# Refining a minibinder against sigma-70

The binder covers a mostly helical surface of RNA polymerase subunit sigma-70 from Actinomycetes, where hydrophobic patches lie among charged side chains. The target sequence may represent just one domain of the protein.

Target: MGHGTASTATATSSLDQGSLVARAQDGDLAAFDELVQRYSSRLYRYAYSMLGNRQDAEDALQDTLVRVWRFLPELTSVDAFGAWTYRALTRQCFTLLARRRAQRTEAYAADSLAVLADGQRPGPGPTEEDPADHVVSRQRLEELTRLVHLLPPEQRACWLLREVQGHSYGQIAAVLGVPESTVRGRLARARERLAEGMTSWR

Starting 73-residue minibinder: MISEKELRKKLRKRIRKNLKQDFFEEYIKRLEKKVGPEIAEKAKKFMEKHWDDLDIDDLYQIFLYFLFTSFFR

Predicted starting complex, target first:
């Protein structure tokens, strides 16, 4: 009777998250792989939106998931896995953003001559693409990306978790380790800054 | 067991394989709640038309574009 083996394989893909977390805590790599399957797209999107490029987002997510695997046996509640993982990824993103800020400051201090002359981007002015693509243009996508990245990291995280990832205010508070009132304040400021940047988009 | 080096390699491959997985289930449904079914369906059709030509980062930026239009409605 092959129930145990077949059940384990079928049960891994059909198990609820708490059961997968418990198995992964015991070293079951297939259970961990299933958790990764369920989370990686959302986590990648969040990291990409925080960091602005694929390589850094993949690196941050990879590093996060290695640490999650390593420290998963120490998680005391299986129900906390989602918030715990998002918190770990957020910390990785903040670390990388802080490193970038330090590098820009160092580079700026080293180059006092010509940086502003290189502020232009390639591309024609207000050229729209094909009429069939009038809803979206490359220039507007690039400006949208810029506006999101002008948000301070804590506001950016709140906005992304709320608006893109669909987290409740309570879930965001748990991920970021702040009160819900702080989450609401950060969201209000993020929305205000984005609206100001988008006034020319009417 | 699995070394950290081998785990990193496995995770990177999994991440890259899964980039577009469940994209419509995760994002179009949320978009519909924000901008209504007509605009969300237009966004979905545009993404489906270009699915093979756009990478996940492009698809995400299109999603953000439609989401941002809801700020001004």
């Amino acid at each position: 009777m092959g129930h145990g083996t077949a059940s384990t394989a079928t049960a891994t893909s059909s198990l609820d998250q708490g059961s997968l977390v418990a198995r992964a805590q015991d070293g079951d790599l297939a259970a961990f792989d299933e958790l990764v399957q369920r989370y990686s797209s959302r986590l990648y999107r969040y990291a990409y939106s925080m960091l602005g490029n694929r390589q850094d987002a993949e690196d941050a997510l990879q590093d996060t998931l290695v640490r999650v695997w390593r420290f998963l046996p120490e998680l005391t509640s299986v129900d906390a896995f989602g918030a715990w993982t998002y918190r770990a990824l957020t910390r990785q993103c903040f670390t990388l953003l802080a490193r970038r800020r330090a590098q820009r400051t160092e580079a700026y201090a080293a180059d006092s001559l010509a940086v502003l002359a290189d502020g232009q981007r390639p591309g024609p002015g207000p050229t729209e693409e094909d009429p069939a693509d009038h809803v979206v243009s490359r220039q507007r996508l690039e400006e949208l990306t810029r506006l999101v990245h002008l948000l301070p990291p804590e506001q950016r995280a709140c906005w992304l978790l709320r608006e893109v990832q669909g987290h409740s205010y309570g879930q965001i508070a748990a991920v970021l380790g702040v009160p819900e009132s702080t989450v609401r304040g950060r969201l209000a400021r993020a929305r205000e800054r984005l609206a100001e940047g988008m006034t020319s988009w009417r | 067991m699995i070394s950290e080096k081998e785990l990193r390699k496995k995770l990177r491959k999994r991440i890259r394989k899964n980039l577009k997985q469940d994209f419509f289930e995760e994002y179009i449904k949320r978009l519909e709640k924000k901008v209504g079914p007509e605009i969300a369906e237009k966004a979905k059709k545009f993404m489906e038309k270009h699915w093979d030509d756009l990478d996940i980062d492009d698809l995400y930026q299109i999603f953000l574009y439609f989401l941002f239009t809801s700020f001004f409605r």

Binder helix 1 lies against target Gln62, Val66 and their acidic neighbors. Helix 2 passes target Arg45, and helix 4 runs from target Tyr48 to a hydrophobic patch around Trp159 and Met198. All structures and outcomes here are computed predictions, not measurements. Each mutant is made from and compared with the current lead, initially the starting design.

## 1. Tyr60Asp and Gln61Ala

Introduce Tyr60Asp and Gln61Ala, and what you get is a decline in predicted binding. On helix 4, Tyr60 rests against target Arg45, Tyr48, Ser49 and Val164. Aspartate keeps a hydrogen bond to Ser49 and pairs with Arg45, but gives up that packing. Ala61 trades a hydrogen bond to target Thr145 for contact with Leu141. Either replacement could be responsible.

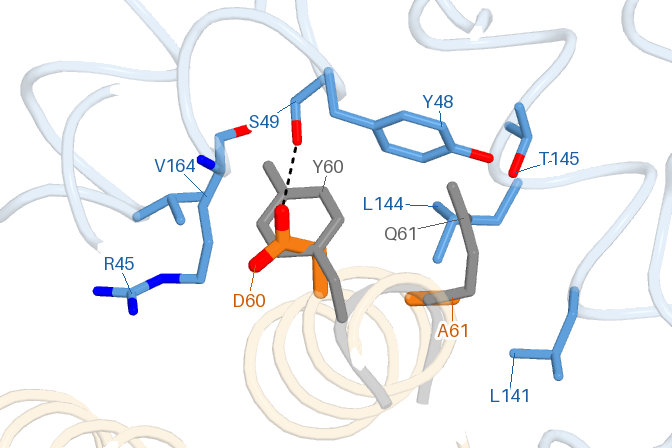
Tyr60Asp and Gln61Ala near target Arg45, Tyr48 and Thr145, with old side chains gray, new ones orange and target residues blue. Dashes in these pictures mark polar contacts in a single prediction; the text counts only contacts that most of the models share.

## 2. Arg16Ala and Leu67Val

Next under evaluation are Arg16Ala and Leu67Val, and the result is a looser predicted binder than the current lead. Alanine removes a helix 1 salt bridge to target Glu58. On helix 4, the shorter valine loses target Trp159 and only grazes Glu163. Both losses plausibly contribute.

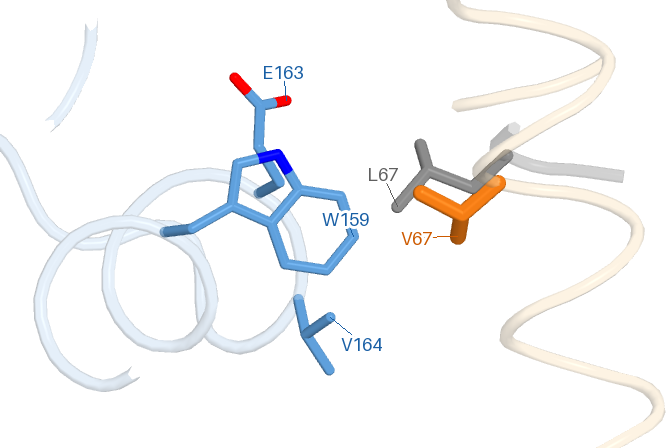
Leu67Val with target Trp159, Glu163 and Val164.

## 3. Leu64Glu

My read on Leu64Glu: probably no real difference in predicted affinity. Leucine contacts the hydrophobic target residues Leu144 and Trp159. With glutamate, the binder shifts and the new side chain hydrogen-bonds to target Tyr48, which may compensate. The replacement is not kept.

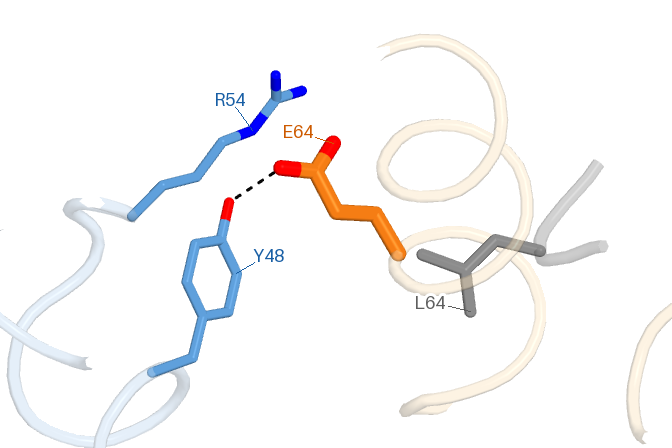
Leu64Glu near target Tyr48 and Arg54, with the old binder laid onto the new pose.

## 4. Tyr65Val

In the presence of Tyr65Val, modelled binding appears diminished. Tyrosine reaches from helix 4 to target Val135, Val136, Arg140, Leu141 and Trp201, hydrogen-bonding to the Val135 backbone. Valine touches only Leu141 and Leu144, and is probably too small to fill this site.

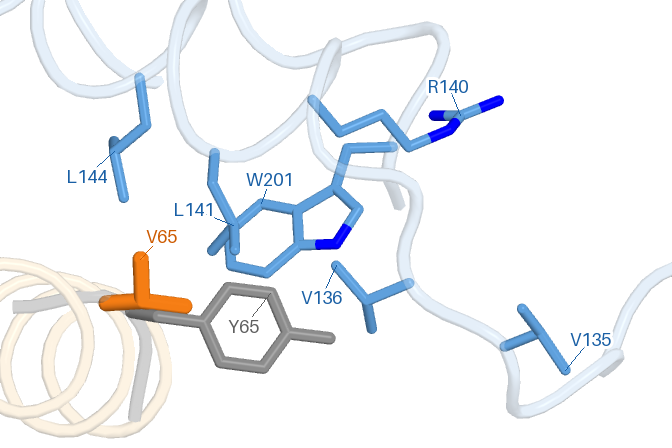
Tyr65Val among target Val135, Leu141, Leu144 and Trp201.

## 5. Arg8Ile

Due to Arg8Ile, the predicted interaction is severely undermined. On helix 1, Arg8 forms a salt bridge with target Asp63, lies against Gln62 and Val66, and makes a backbone hydrogen bond to Gln62. Isoleucine retains only the Gln62 packing, suggesting that both length and positive charge matter here.

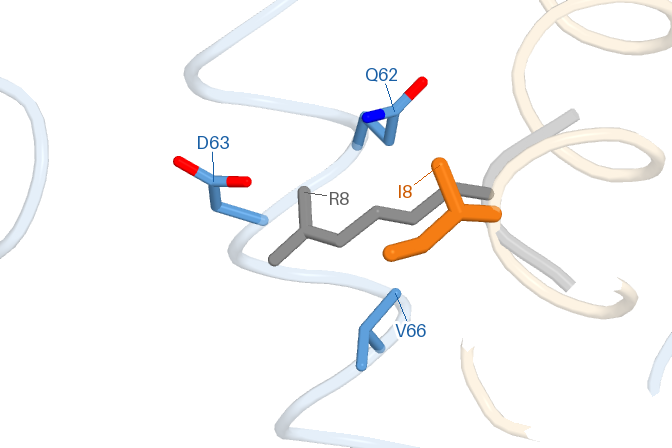
Arg8Ile beside target Gln62, Asp63 and Val66.

## 6. Leu19Ile and Tyr60Ile

Carrying Leu19Ile and Tyr60Ile, the binder is essentially unchanged in predicted binding. Position 19, on helix 2, lets go of target Ser41 and Tyr44. Ile60 loses the hydrogen bond to target Ser49 but fits against Tyr44, Arg45 and Tyr48, so nonpolar bulk may suffice there. The current lead stays.

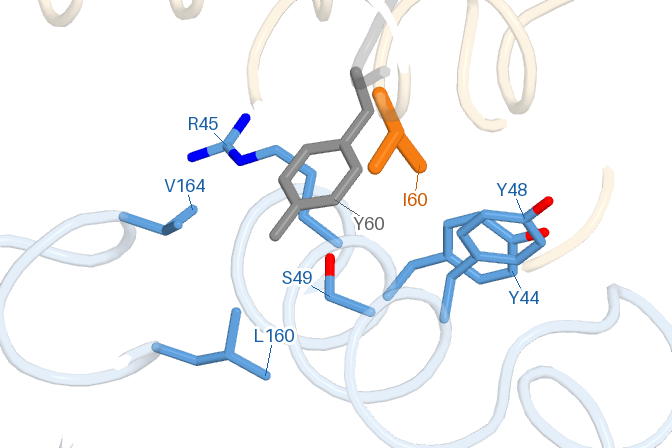
Tyr60Ile with target Tyr44, Arg45, Tyr48 and Ser49.

## 7. Tyr60Arg

Introduce Tyr60Arg and you get a steep decline in predicted binding. The mutant cannot be placed reliably on the target, so its contacts are unknown. One possible cause is repulsion from target Arg45, against which the neutral tyrosine rests.

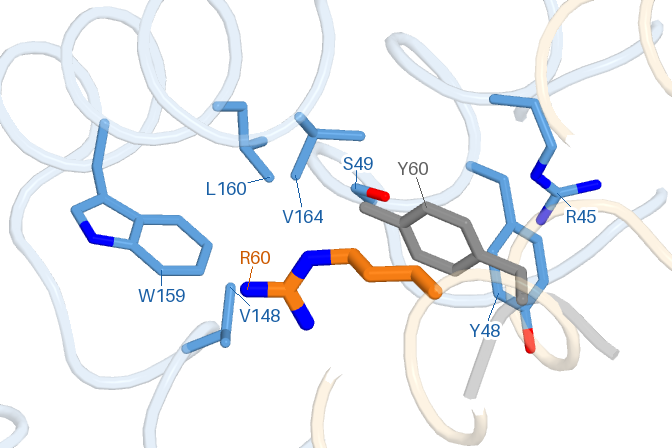
Tyr60Arg laid onto the earlier design's pose, near target Arg45, Tyr48 and Val164.

## 8. Gln21Phe and Phe72Leu

The pair being evaluated is Gln21Phe and Phe72Leu, and the mutant is predicted to bind about as tightly as the current lead. Phe21 forfeits hydrogen bonds from helix 2 to target Gln37 and Ser41. At the end of helix 4, Leu72 keeps target Met198, while binder Phe71 takes over contact with target Ala195, perhaps cushioning the change. Neither replacement is kept.

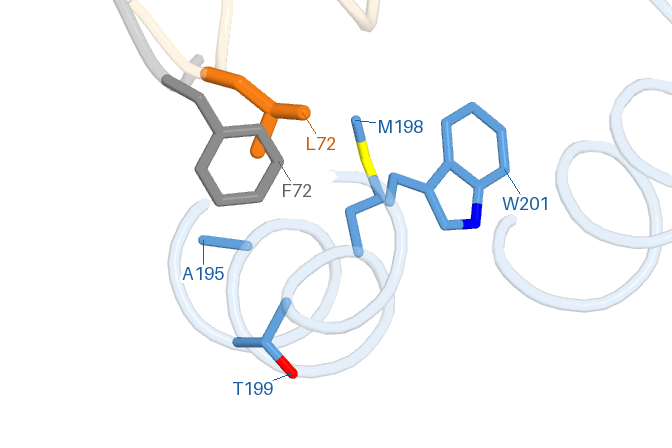
Phe72Leu near target Ala195 and Met198.

## 9. Glu26Gln and Tyr60Phe

Here's my read on Glu26Gln with Tyr60Phe: probably no real change in computed affinity. Gln26 exchanges a salt bridge with target Arg42 for a hydrogen bond to Arg45. Phe60 still contacts target Arg45 and Val164, again suggesting that the tyrosine hydroxyl is dispensable. The current lead remains.

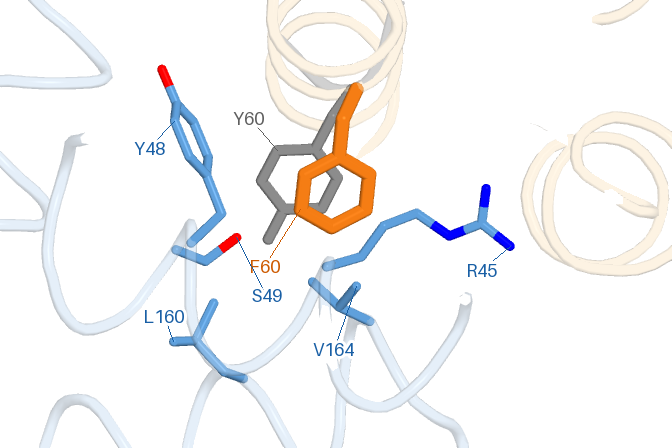
Tyr60Phe with target Arg45, Ser49 and Val164.

## 10. Asp57Glu and Phe72Tyr

With Asp57Glu and Phe72Tyr present, predicted binding appears enhanced. Early in helix 4, Glu57 preserves aspartate's hydrogen bond to target Tyr44, packing against Tyr48 and salt bridge with Arg54. Tyr72 still rests on target Ala195 and Met198, and adds a hydrogen bond to the Ala195 backbone. That bond could explain the gain, but neither replacement is tested alone. Both enter the current lead.

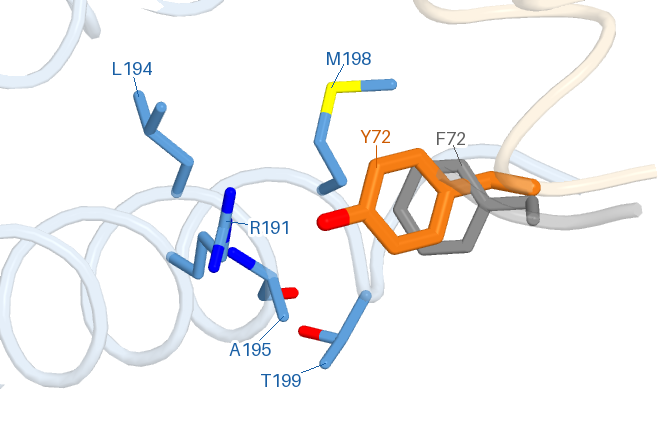
Phe72Tyr beside target Leu194, Ala195 and Met198.

## 11. Glu57Val and Phe68Tyr

Owing to Glu57Val and Phe68Tyr together, the modelled interaction is greatly weakened. Val57 keeps target Tyr48 but cannot make the polar bonds to Tyr44 and Arg54. Tyr68 brings a hydroxyl into the target's hydrophobic patch of Leu144, Trp159, Leu194 and Met198, and loses Val148. Either change could be costly.

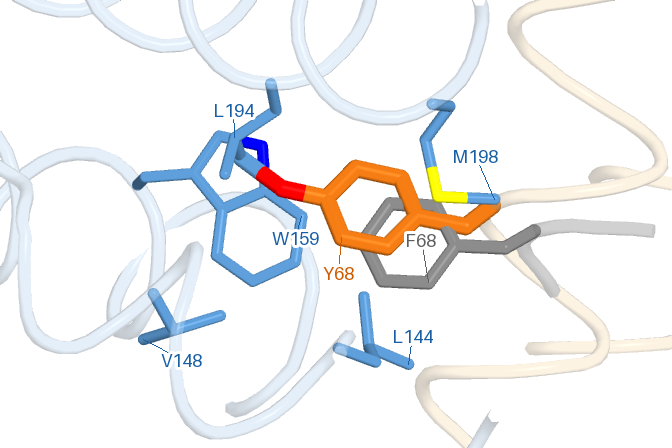
Phe68Tyr among target Leu144, Val148, Trp159, Leu194 and Met198.

## 12. Glu57Thr

Carrying Glu57Thr, the binder is strongly impaired in predicted binding relative to the current lead. Threonine still touches target Tyr48, but loses Tyr44 and replaces the Arg54 salt bridge with a hydrogen bond. Like valine, it is short, uncharged and beta-branched, so it may compromise both the contacts and the helix.

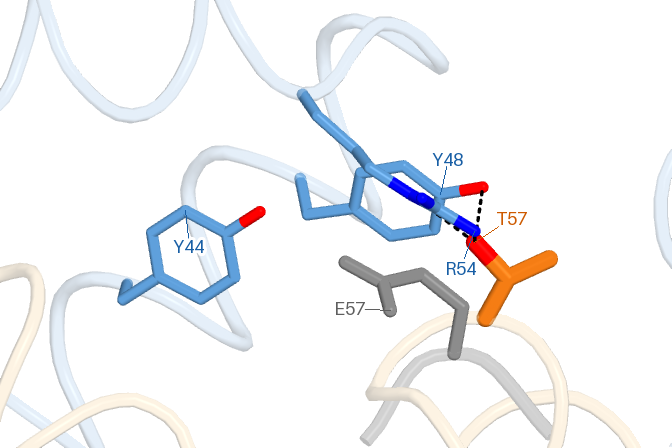
Glu57Thr with target Tyr44, Tyr48 and Arg54.

## 13. Tyr27Asn

Introduce Tyr27Asn and there is no real shift in predicted binding. On helix 2, tyrosine lies against target Arg45 and Val164, whereas asparagine hydrogen-bonds to Arg45. The trade seems roughly even and is not carried forward.

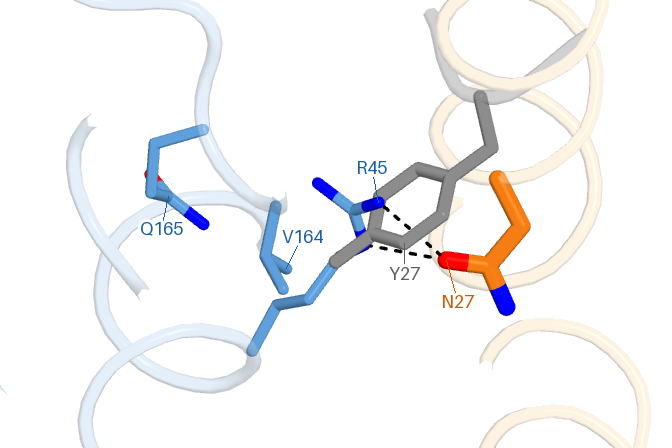
Tyr27Asn near target Arg45, Val164 and Gln165.

## 14. Phe46Ile

Now Phe46Ile is evaluated, and the result is a tighter predicted binder. In the current lead, this helix 3 phenylalanine has no lasting target contact, and isoleucine merely brushes target Asp133. The contacts do not explain the gain. This mutant becomes the current lead.

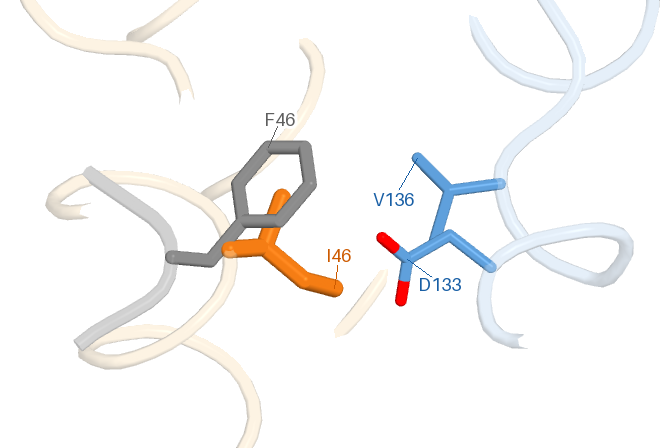
Phe46Ile with target Asp133 and Val136.

## 15. Ile62Asp

My read on Ile62Asp: probably a large loss in predicted affinity. Isoleucine only skims target Leu141, and aspartate makes no stable target contact, yet the whole binder shifts. Ile62 may support helix 4 within the binder's own fold, a role poorly suited to a charged residue.

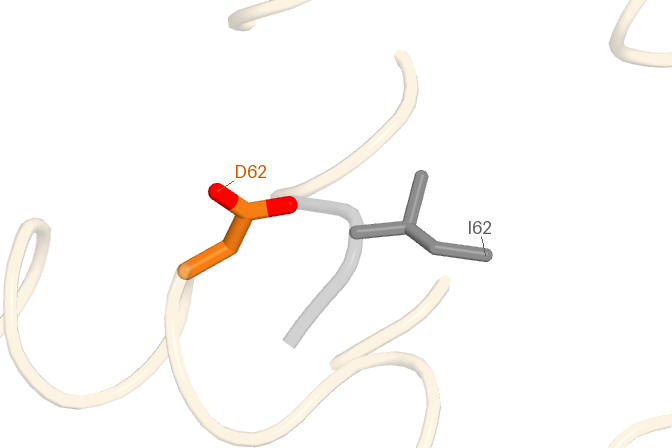
Ile62Asp, with the old binder laid onto the new pose.

## 16. Leu7Met and Ile15Lys

In the presence of Leu7Met and Ile15Lys, computed binding appears unaffected. On helix 1, Met7 keeps target Val66 and Trp69 and also reaches Phe32, while Lys15 loses target Leu61 and Gln62. These effects may cancel, or both may be small. Neither replacement is retained.

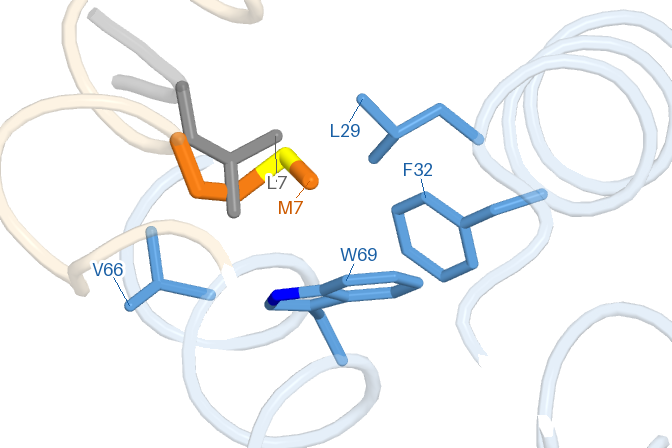
Leu7Met among target Leu29, Phe32, Val66 and Trp69.

## 17. Tyr27Ser

Due to Tyr27Ser, the predicted interaction is reinforced. Serine gives up tyrosine's packing against target Arg45 and Val164 and its hydrogen bond to Gln165, bonding to Arg45 instead. Asparagine makes that bond too, in an earlier lead and without benefit, so the bond alone is an unlikely explanation. The smaller serine may let the interface settle differently: binder Ile56 gains target Tyr48 and binder Gln61 gains target Glu142, although binder Glu57 loses its salt bridge. The replacement is kept.

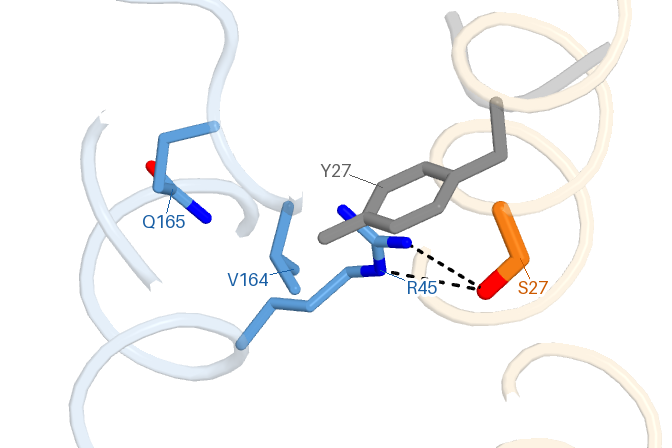
Tyr27Ser near target Arg45, Val164 and Gln165.

## What this target wants from a binder

The best design combines Tyr27Ser, Phe46Ile, Asp57Glu and Phe72Tyr, and is predicted to bind far better than the starting design.

Final sequence: MISEKELRKKLRKRIRKNLKQDFFEESIKRLEKKVGPEIAEKAKKIMEKHWDDLDIEDLYQIFLYFLFTSFYR

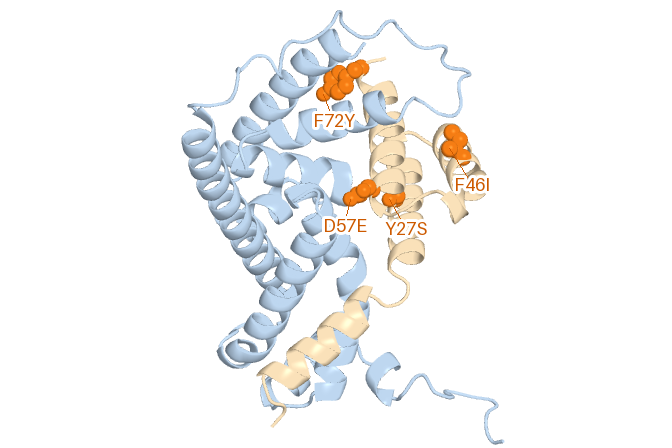
The final complex, with the target pale blue, the binder pale orange and side chains that differ from the start as orange spheres.

On binder helix 1, the predictions favor arginines facing the target's acidic residues, most clearly Arg8 opposite target Asp63. On helix 4, they favor large side chains over the hydrophobic surface: binder Tyr65 against target Leu141 and Trp201, binder Leu67 and Phe68 against target Trp159, and binder Tyr72 against target Met198.

Binder position 60 accepts uncharged bulk, whether tyrosine, phenylalanine or isoleucine. Position 57 fares best with an acidic residue, even though its salt bridge is absent from the final model. Serine is favored at 27 and isoleucine at 46, for less certain reasons.

The predictions argue against charge at binder position 60, aspartate at 62, and beta-branched replacements at 8, 57 and 65. Positions 46 and 62 also show that a residue can influence predicted binding while scarcely meeting the target.